# Side-chain fit in a nanobody against a HicB antitoxin

The site on this target mixes small nonpolar residues, tyrosines and acidic side chains across strands and a helix. A binder has to cover the nonpolar surface while accommodating the charges and backbone polar groups around it. The target was a type II toxin-antitoxin system HicB family antitoxin from Ligilactobacillus sp. DJ3G5/DJ4M19, possibly a single domain of it, and the binder was a nanobody. All structures and effects on binding were computed, and none was measured.

Target sequence: MKYTYYAVFHPNADGQVEVTFPELGVATYGENMTDAQREAHDALAGYLLVQEDTHSPIPEPTPREQITADSGDQVIAVTVDTENER

Starting nanobody: QVQLQESGGGLVQAGGSLRLSCAASGYTDSILSTGWYRQAPGKEREFVAAILSRGSTIYADSVKGRFTISRDNAKNTVYLQMNSLKPEDTAVYYCAAFAKGPGYYLYWGQGTQVTVSS

In silico complex, binder last:
């Protein structure tokens, strides 16, 4: 099944990028933006596979216009197809 | 393998406070975030708050300014301080840990009941 969630990418003082999915409580990080985008995809996939396999609720995605982020943050859509992750 | 044990739930009057605890054991170094979710009777489980391993915090809009999440790394314990409690905060509160090993994993506690009386 195909899902799209917005993730908030926050560069920190250590030069790493923290990633959060606001409605899921899912988080990860990467060493840079490229790494963080890969980790965001993999983290979202892991969350969704667990929720599907356990028949647990999956929250509706928050629309981009309702997501707030701090100055310097980037908000990027992350798409996962759980059929491709199995 | 991460195990989570919640504590600190109970009955409290509206306007009161409670502190929930979530103690983690097992592969706790793999935890990227620990958070709280809640489920009221007849409702779906909803996100409440989370703390990342690096210290950043996230709150649902409904609890901002009233709830504070914190962590004691020495005890592998995450706390949810709940102030200015309202009857609509009544729910079973679940601790959840999101972790990375060979892949990503989500672990849940058993839940603790919070009841806020008017």

Numbering is sequential along each chain and follows no antibody scheme. Every substitution was made in the binder, and each variant was compared with the template, meaning the best design up to that point.

## 1. R54Y

Arg54 in CDR2 hydrogen-bonded to the target's Gln16 and lay against its Tyr29. Tyrosine here was predicted to strengthen binding, and R54Y entered the template. The ring packed against target Glu18 and Tyr29, while the Gln16 bond and one from binder Ser56 to Glu18 disappeared. Covering this strand surface was apparently worth more than those polar contacts.

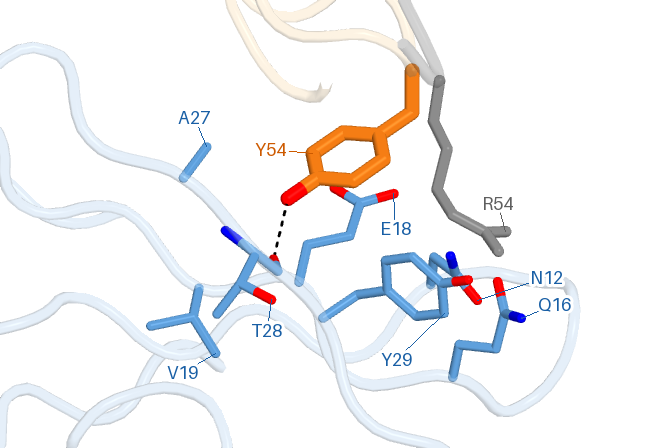
R54Y near target Gln16, Glu18 and Tyr29, with the old side chain gray, the new one orange and target residues blue. These views use one predicted model apiece and draw its polar contacts as dashes; the text counts only contacts that most of the models share.

## 2. L106A

Leu106 in CDR3 rested on Tyr47 and Val50 of the target helix. Shortening it to alanine was predicted to weaken binding sharply, and the complex could not be modelled reliably. A methyl group probably cannot reach across this nonpolar patch.

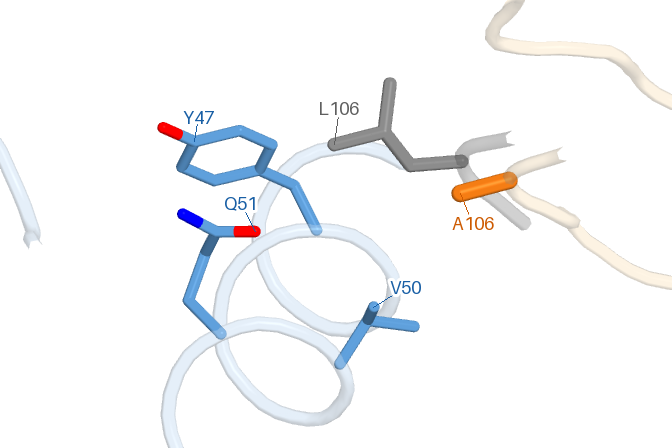
L106A with target Tyr47, Val50 and Gln51.

## 3. F98Y

Phe98 in CDR3 sat between strand and helix, contacting target Val26, Ala43 and Tyr47. The tyrosine variant was predicted to bind much worse and gave no dependable structure. With the rest of the binder as it stood, the added hydroxyl may have lacked room or a hydrogen-bond partner.

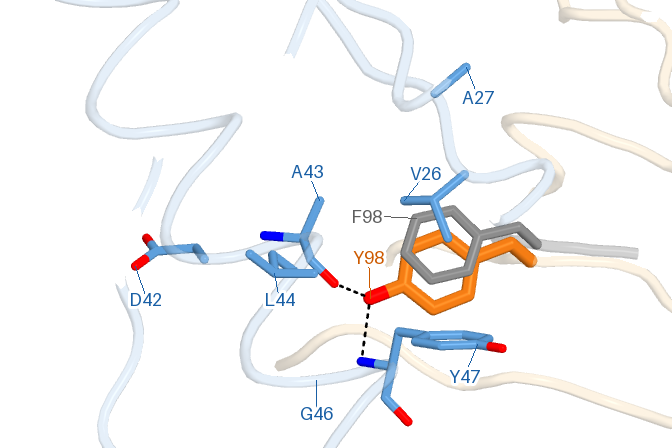
F98Y among target Val26, Ala43, Gly46 and Tyr47.

## 4. A50G/Y104E

Ala50 in CDR2 only grazed target Gly25. Tyr104 in CDR3 hydrogen-bonded to target Thr28 and Glu39 and packed against Thr28, Asp42 and Ala43. Predicted affinity was far lower for the pair, and the binding mode was uncertain. Exchanging a ring for a carboxylate beside two target acids is a plausible cause, although A50G may have contributed.

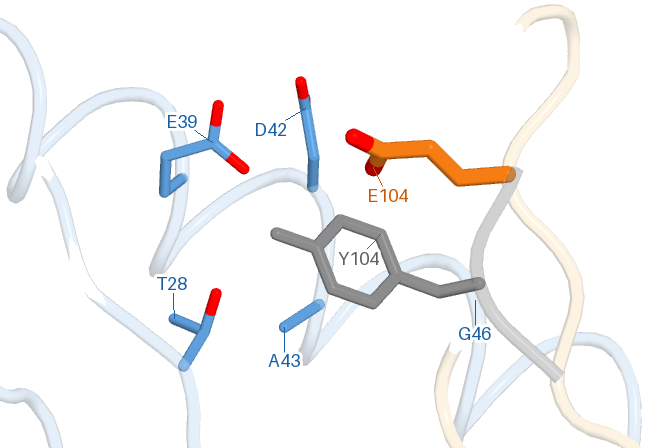
Y104E with target Thr28, Glu39, Asp42 and Ala43.

## 5. L52Y

Leu52 in CDR2 lay against target Ala27. Enlarging it to tyrosine was predicted to weaken binding. The ring reached target Thr20 and Gly25 as well as Ala27, but binder Phe47, Tyr54 and Leu52's other neighbor, Ile58, lost their respective contacts with Gly25, Tyr29 and Thr20. The extra bulk seems to have gained surface by displacing the residues around it.

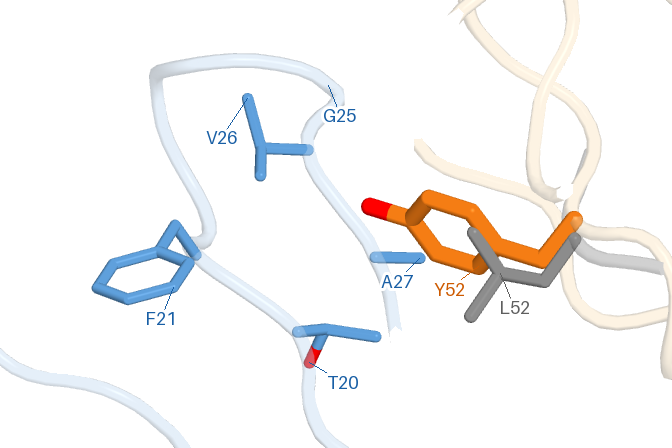
L52Y over target Thr20, Gly25 and Ala27.

## 6. K100E

Lys100 in CDR3 formed a salt bridge with target Glu39. Reversing its charge lowered predicted affinity greatly and left no trustworthy complex. Repulsion between the two glutamates is a likely reason, so this result did not show how much the salt bridge itself was worth.

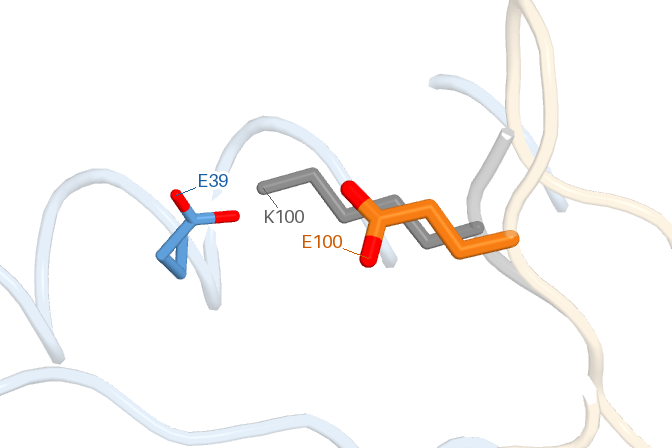
K100E beside target Glu39.

## 7. Y104R

Arginine replaced Tyr104, which bonded to target Thr28 and Glu39 and covered Asp42 and Ala43. The variant was predicted to bind far worse, with no well-defined placement on the target. A positive charge might seem suited to the nearby acids, but it apparently could not stand in for a flat ring against the helix.

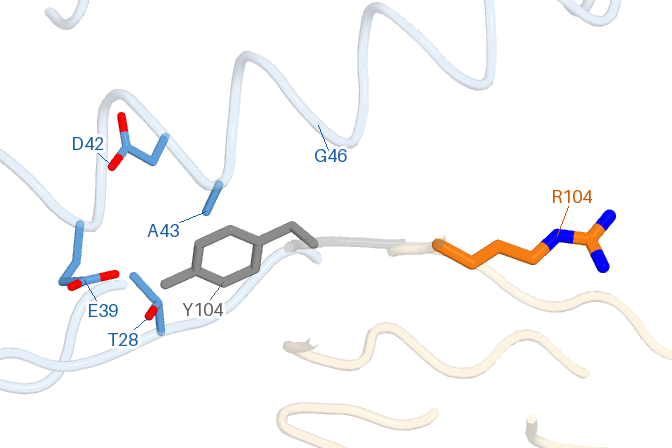
Y104R laid onto the template's pose, with target Thr28, Glu39, Asp42 and Ala43.

## 8. L32Y/S33G/Y104W

In CDR1, Leu32 contacted target Ala27, Thr28 and Tyr29, and Ser33 hydrogen-bonded to the backbone of target Gly25. Tyr104 bridged Thr28 and the helix. Changing all three was predicted to weaken binding severely, and no reliable model emerged. Two larger rings could have crowded the interface while glycine removed a hydroxyl, but the effects could not be separated.

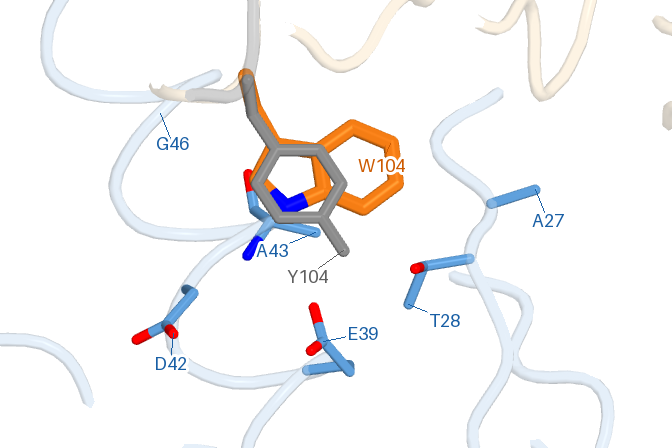
Y104W laid onto the template's pose, with target Thr28, Glu39, Asp42 and Ala43.

## 9. I58F/Y104L

Ile58 in CDR2 packed against target Thr20 and Pro22, while Tyr104 held its place between Thr28 and the helix. With phenylalanine and leucine in these positions, predicted affinity was much lower.

Phe58 lay on target Glu18 and Ala27 instead, and Leu104 found no consistent partner. Binder Ser56 regained its bond to Glu18, but Leu32 lost target Thr28 and Ser33 lost the Gly25 backbone. This suggests that the binder had shifted, which either substitution could have caused.

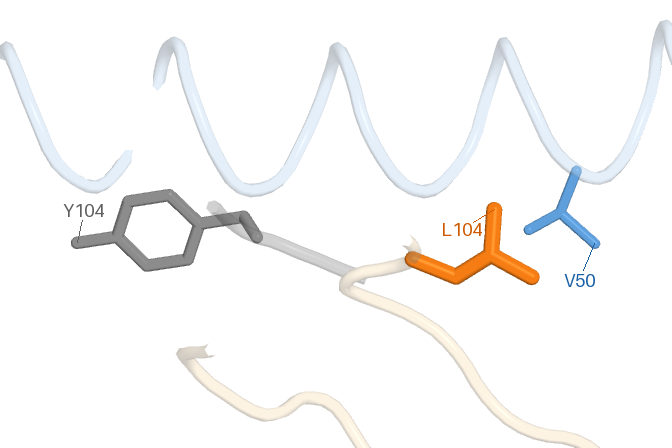
Y104L near target Val50, with the template laid onto the variant's pose.

## 10. F98L

Leucine took the place of Phe98, whose ring spanned target Val26, Ala43 and Tyr47. This variant was predicted to bind worse. Leu98 kept Val26 but lost both helix contacts, suggesting that hydrophobicity alone was insufficient without the reach of a ring.

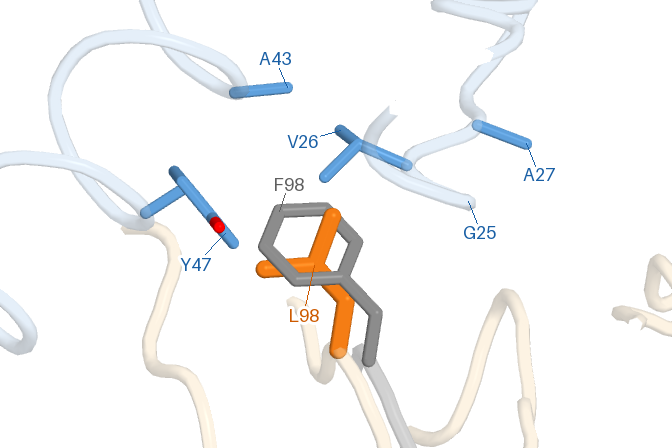
F98L with target Val26, Ala43 and Tyr47.

## 11. L52F/F98Y/K100R

These substitutions affected Leu52 on target Ala27, Phe98 against Val26, Ala43 and Tyr47, and Lys100 paired with Glu39. Together they were predicted to weaken binding greatly, and the docking was unresolved. F98Y alone had already cost heavily in this template, so little could be concluded about the other two.

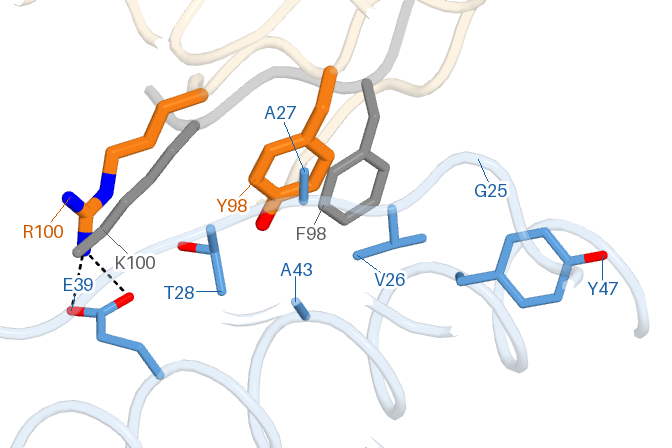
F98Y and K100R with target Val26, Glu39, Ala43 and Tyr47.

## 12. S56D

The binder's Ser56, in CDR2, made only marginal contact with target Glu18. Aspartate left predicted affinity essentially unchanged, and the template was kept. Asp56 had no persistent contact with the target, so its charge may have been free to face solvent.

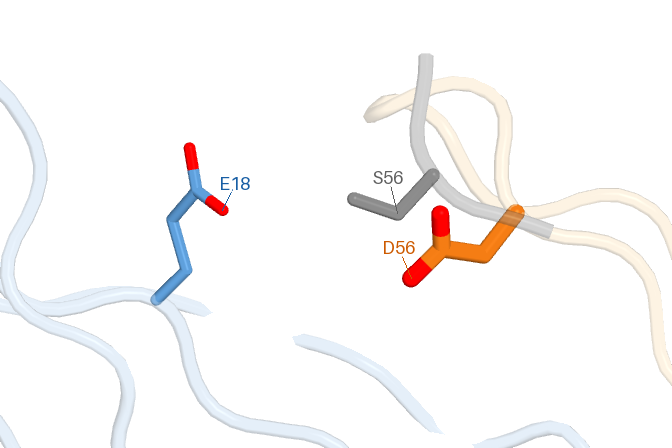
S56D near target Glu18.

## 13. L52A/F98Y

Leu52, against target Ala27, became alanine, and Phe98, against Val26, Ala43 and Tyr47, became tyrosine. The combination was predicted to bind better and became the template.

Ala52 only brushed Ala27. Tyr98 kept all three packing contacts and added hydrogen bonds to the backbone of Ala43 and Tyr47. In the framework, Arg45 bonded to the target's Ser56 and Phe47 reached target Leu24.

Only L52A distinguished this design from variant 3, so the effect of tyrosine at 98 depended on its context. The smaller residue at 52 may have let the binder settle into a position that accommodated the hydroxyl.

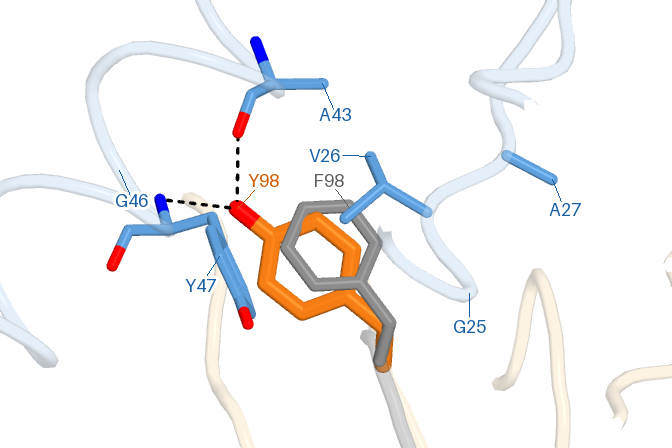
F98Y with target Val26, Ala43, Gly46 and Tyr47.

## 14. Y104I

Tyr104, still bonded to target Thr28 and Glu39 and packed over Asp42 and Ala43, was changed to isoleucine. Predicted affinity fell steeply.

Ile104 contacted only target Asp42 and Gly46. Binder Ser33 moved its backbone partner from Gly25 to Ala27, binder Ser56 bonded to Glu18, and Tyr98 lost its bond to the Tyr47 backbone. A branched aliphatic side chain seems to have been a poor match for the surface the ring had covered.

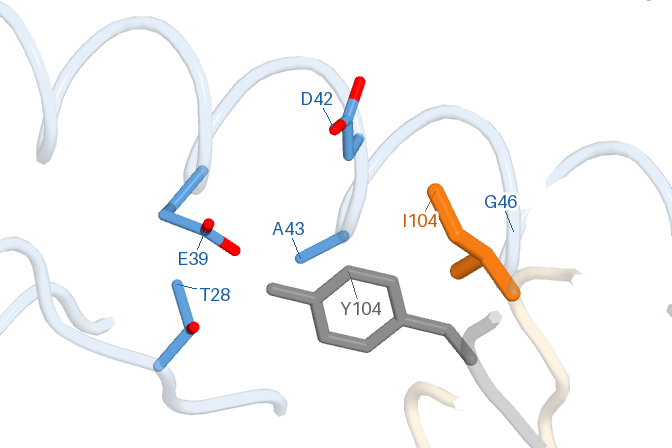
Y104I with target Glu39, Asp42, Ala43 and Gly46.

## 15. A52F/Y54L/Y98D

Ala52 lightly touched target Ala27, Tyr54 rested on Glu18, and Tyr98 packed against Val26, Ala43 and Tyr47 while bonding to the helix backbone. The triple variant was predicted to bind much worse and produced no credible pose. A charge in the nonpolar site at 98 and renewed bulk at 52 were both plausible liabilities, though no substitution was isolated.

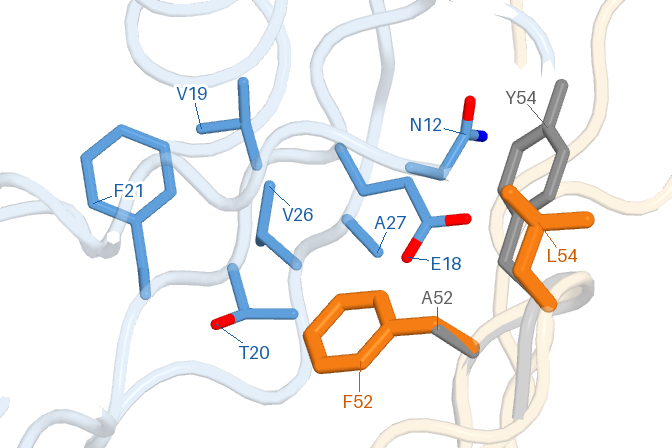
Y54L and A52F laid onto the template's pose, with target Glu18, Thr20 and Ala27.

## 16. Y54L

Leucine alone replaced Tyr54, which packed only against target Glu18. This was predicted to strengthen binding, and the substitution was carried forward.

Leu54 contacted target Gln16, Glu18 and Tyr29. The backbone of binder residues 53 to 55 now hydrogen-bonded to Glu18, and Ala52 packed against it too. The smaller side chain probably let CDR2 close around this glutamate. That apparently outweighed the loss of three contacts: binder Leu32 with Tyr29, Arg45 with target Ser56, and the bond from Tyr104 to Thr28.

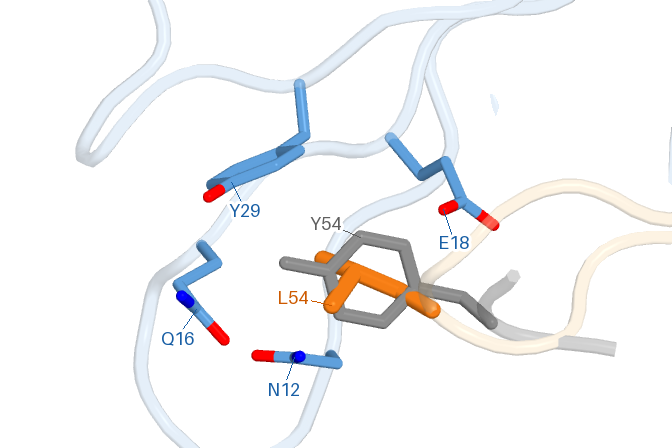
Y54L with target Gln16, Glu18 and Tyr29.

## 17. L54Q/Y98N

Amide side chains replaced Leu54, which covered target Gln16, Glu18 and Tyr29, and Tyr98, which lay between Val26 and the helix. Predicted affinity was far lower, and the complex was too uncertain to interpret. Both changes put polar groups where nonpolar surface had packed, and either might account for the drop.

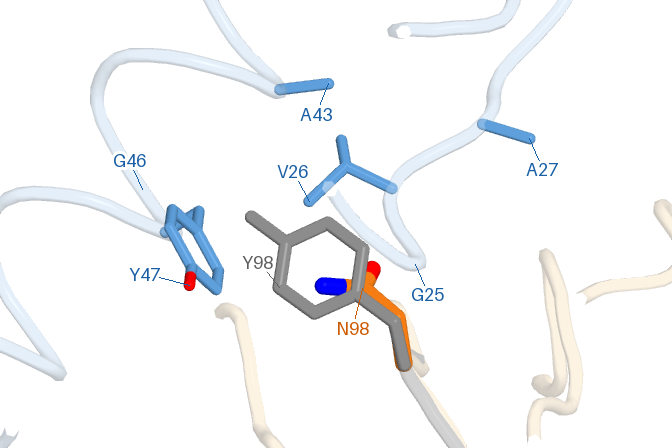
Y98N laid onto the template's pose, with target Val26, Ala43 and Tyr47.

## 18. Y104F

In this template Tyr104 packed against target Asp42, Ala43 and Gly46 without a hydrogen bond. Removing its hydroxyl was predicted to weaken binding. Phe104 touched the same three residues, so the contacts did not explain the difference. The hydroxyl may simply suit the acidic surroundings better.

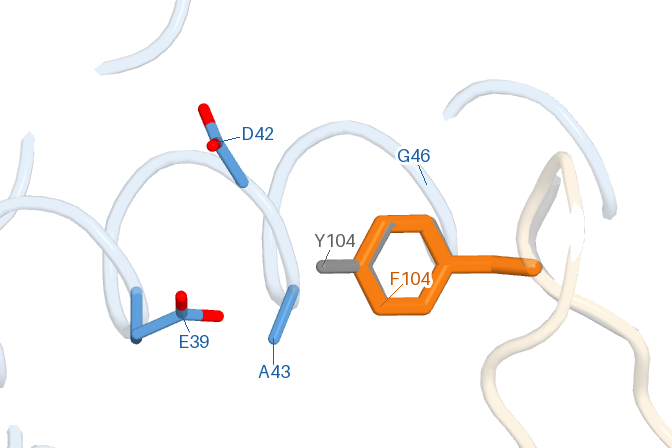
Y104F with target Glu39, Asp42, Ala43 and Gly46.

## 19. I58L/Y98F/K100S

Ile58 contacted target Thr20 and Pro22, Tyr98 packed against Val26 and the helix with two hydrogen bonds to the helix backbone, and Lys100 paired with Glu39. The variant changing all three was predicted to bind better, and it became the template.

Leu58 added target Gly25 to its contacts, Phe98 kept the packing without the hydrogen bonds, and Ser100 had no lasting partner. Binder Leu32 regained Tyr29, Ser33 bonded to the Ala27 backbone, and Tyr37 switched from the backbone of Gly25 to that of Leu24. No single substitution could be credited, but neither the salt bridge nor the hydroxyl at 98 was essential in this combination.

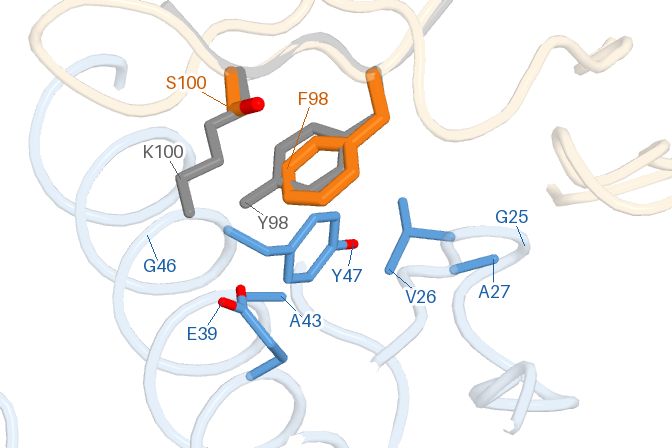
Y98F and K100S with target Val26, Glu39, Ala43 and Tyr47.

## What the predictions favor

Variant 19 was the best design, with a confidently modelled interface and a predicted affinity far higher than the starting nanobody's. Its net changes were L52A, R54L, I58L and K100S.

Final nanobody: QVQLQESGGGLVQAGGSLRLSCAASGYTDSILSTGWYRQAPGKEREFVAAIASLGSTLYADSVKGRFTISRDNAKNTVYLQMNSLKPEDTAVYYCAAFASGPGYYLYWGQGTQVTVSS

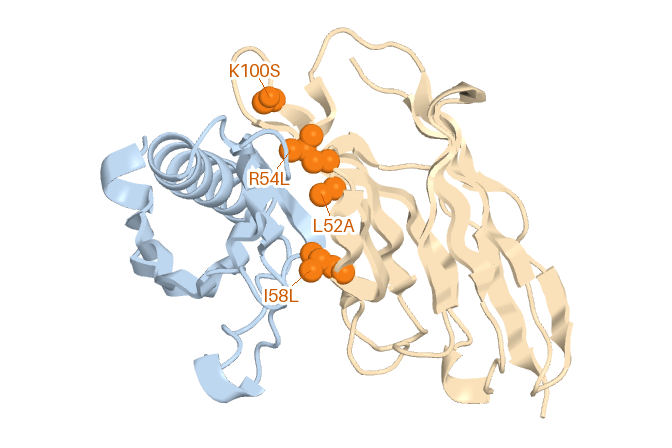
The final complex, with the target pale blue, the binder pale orange and side chains that differ from the start as orange spheres.

On the target helix, the predictions favor three CDR3 side chains: an aromatic ring at 98 spanning Val26, Ala43 and Tyr47, tyrosine at 104 over Asp42, Ala43 and Gly46, and leucine at 106 on Tyr47 and Val50. Phenylalanine served at 98 with either leucine or alanine at 52, whereas tyrosine did well only alongside alanine.

On the strands, they favor a compact CDR2, with alanine at 52 and leucine at 54, whose backbone can hydrogen-bond to target Glu18. Leucine or isoleucine at 58 covered target Thr20 and Pro22. Binder Leu32, Ser33, Tyr37, Glu44 and Phe47 completed the interface, though none was tested alone.

The changes to avoid are a ring at 52, smaller side chains at 98 or 106, replacement of Tyr104, and an acid at 100 facing target Glu39. A positive charge at 100 was not required. Overall, the predictions favor close shape fit over added bulk or charge pairing.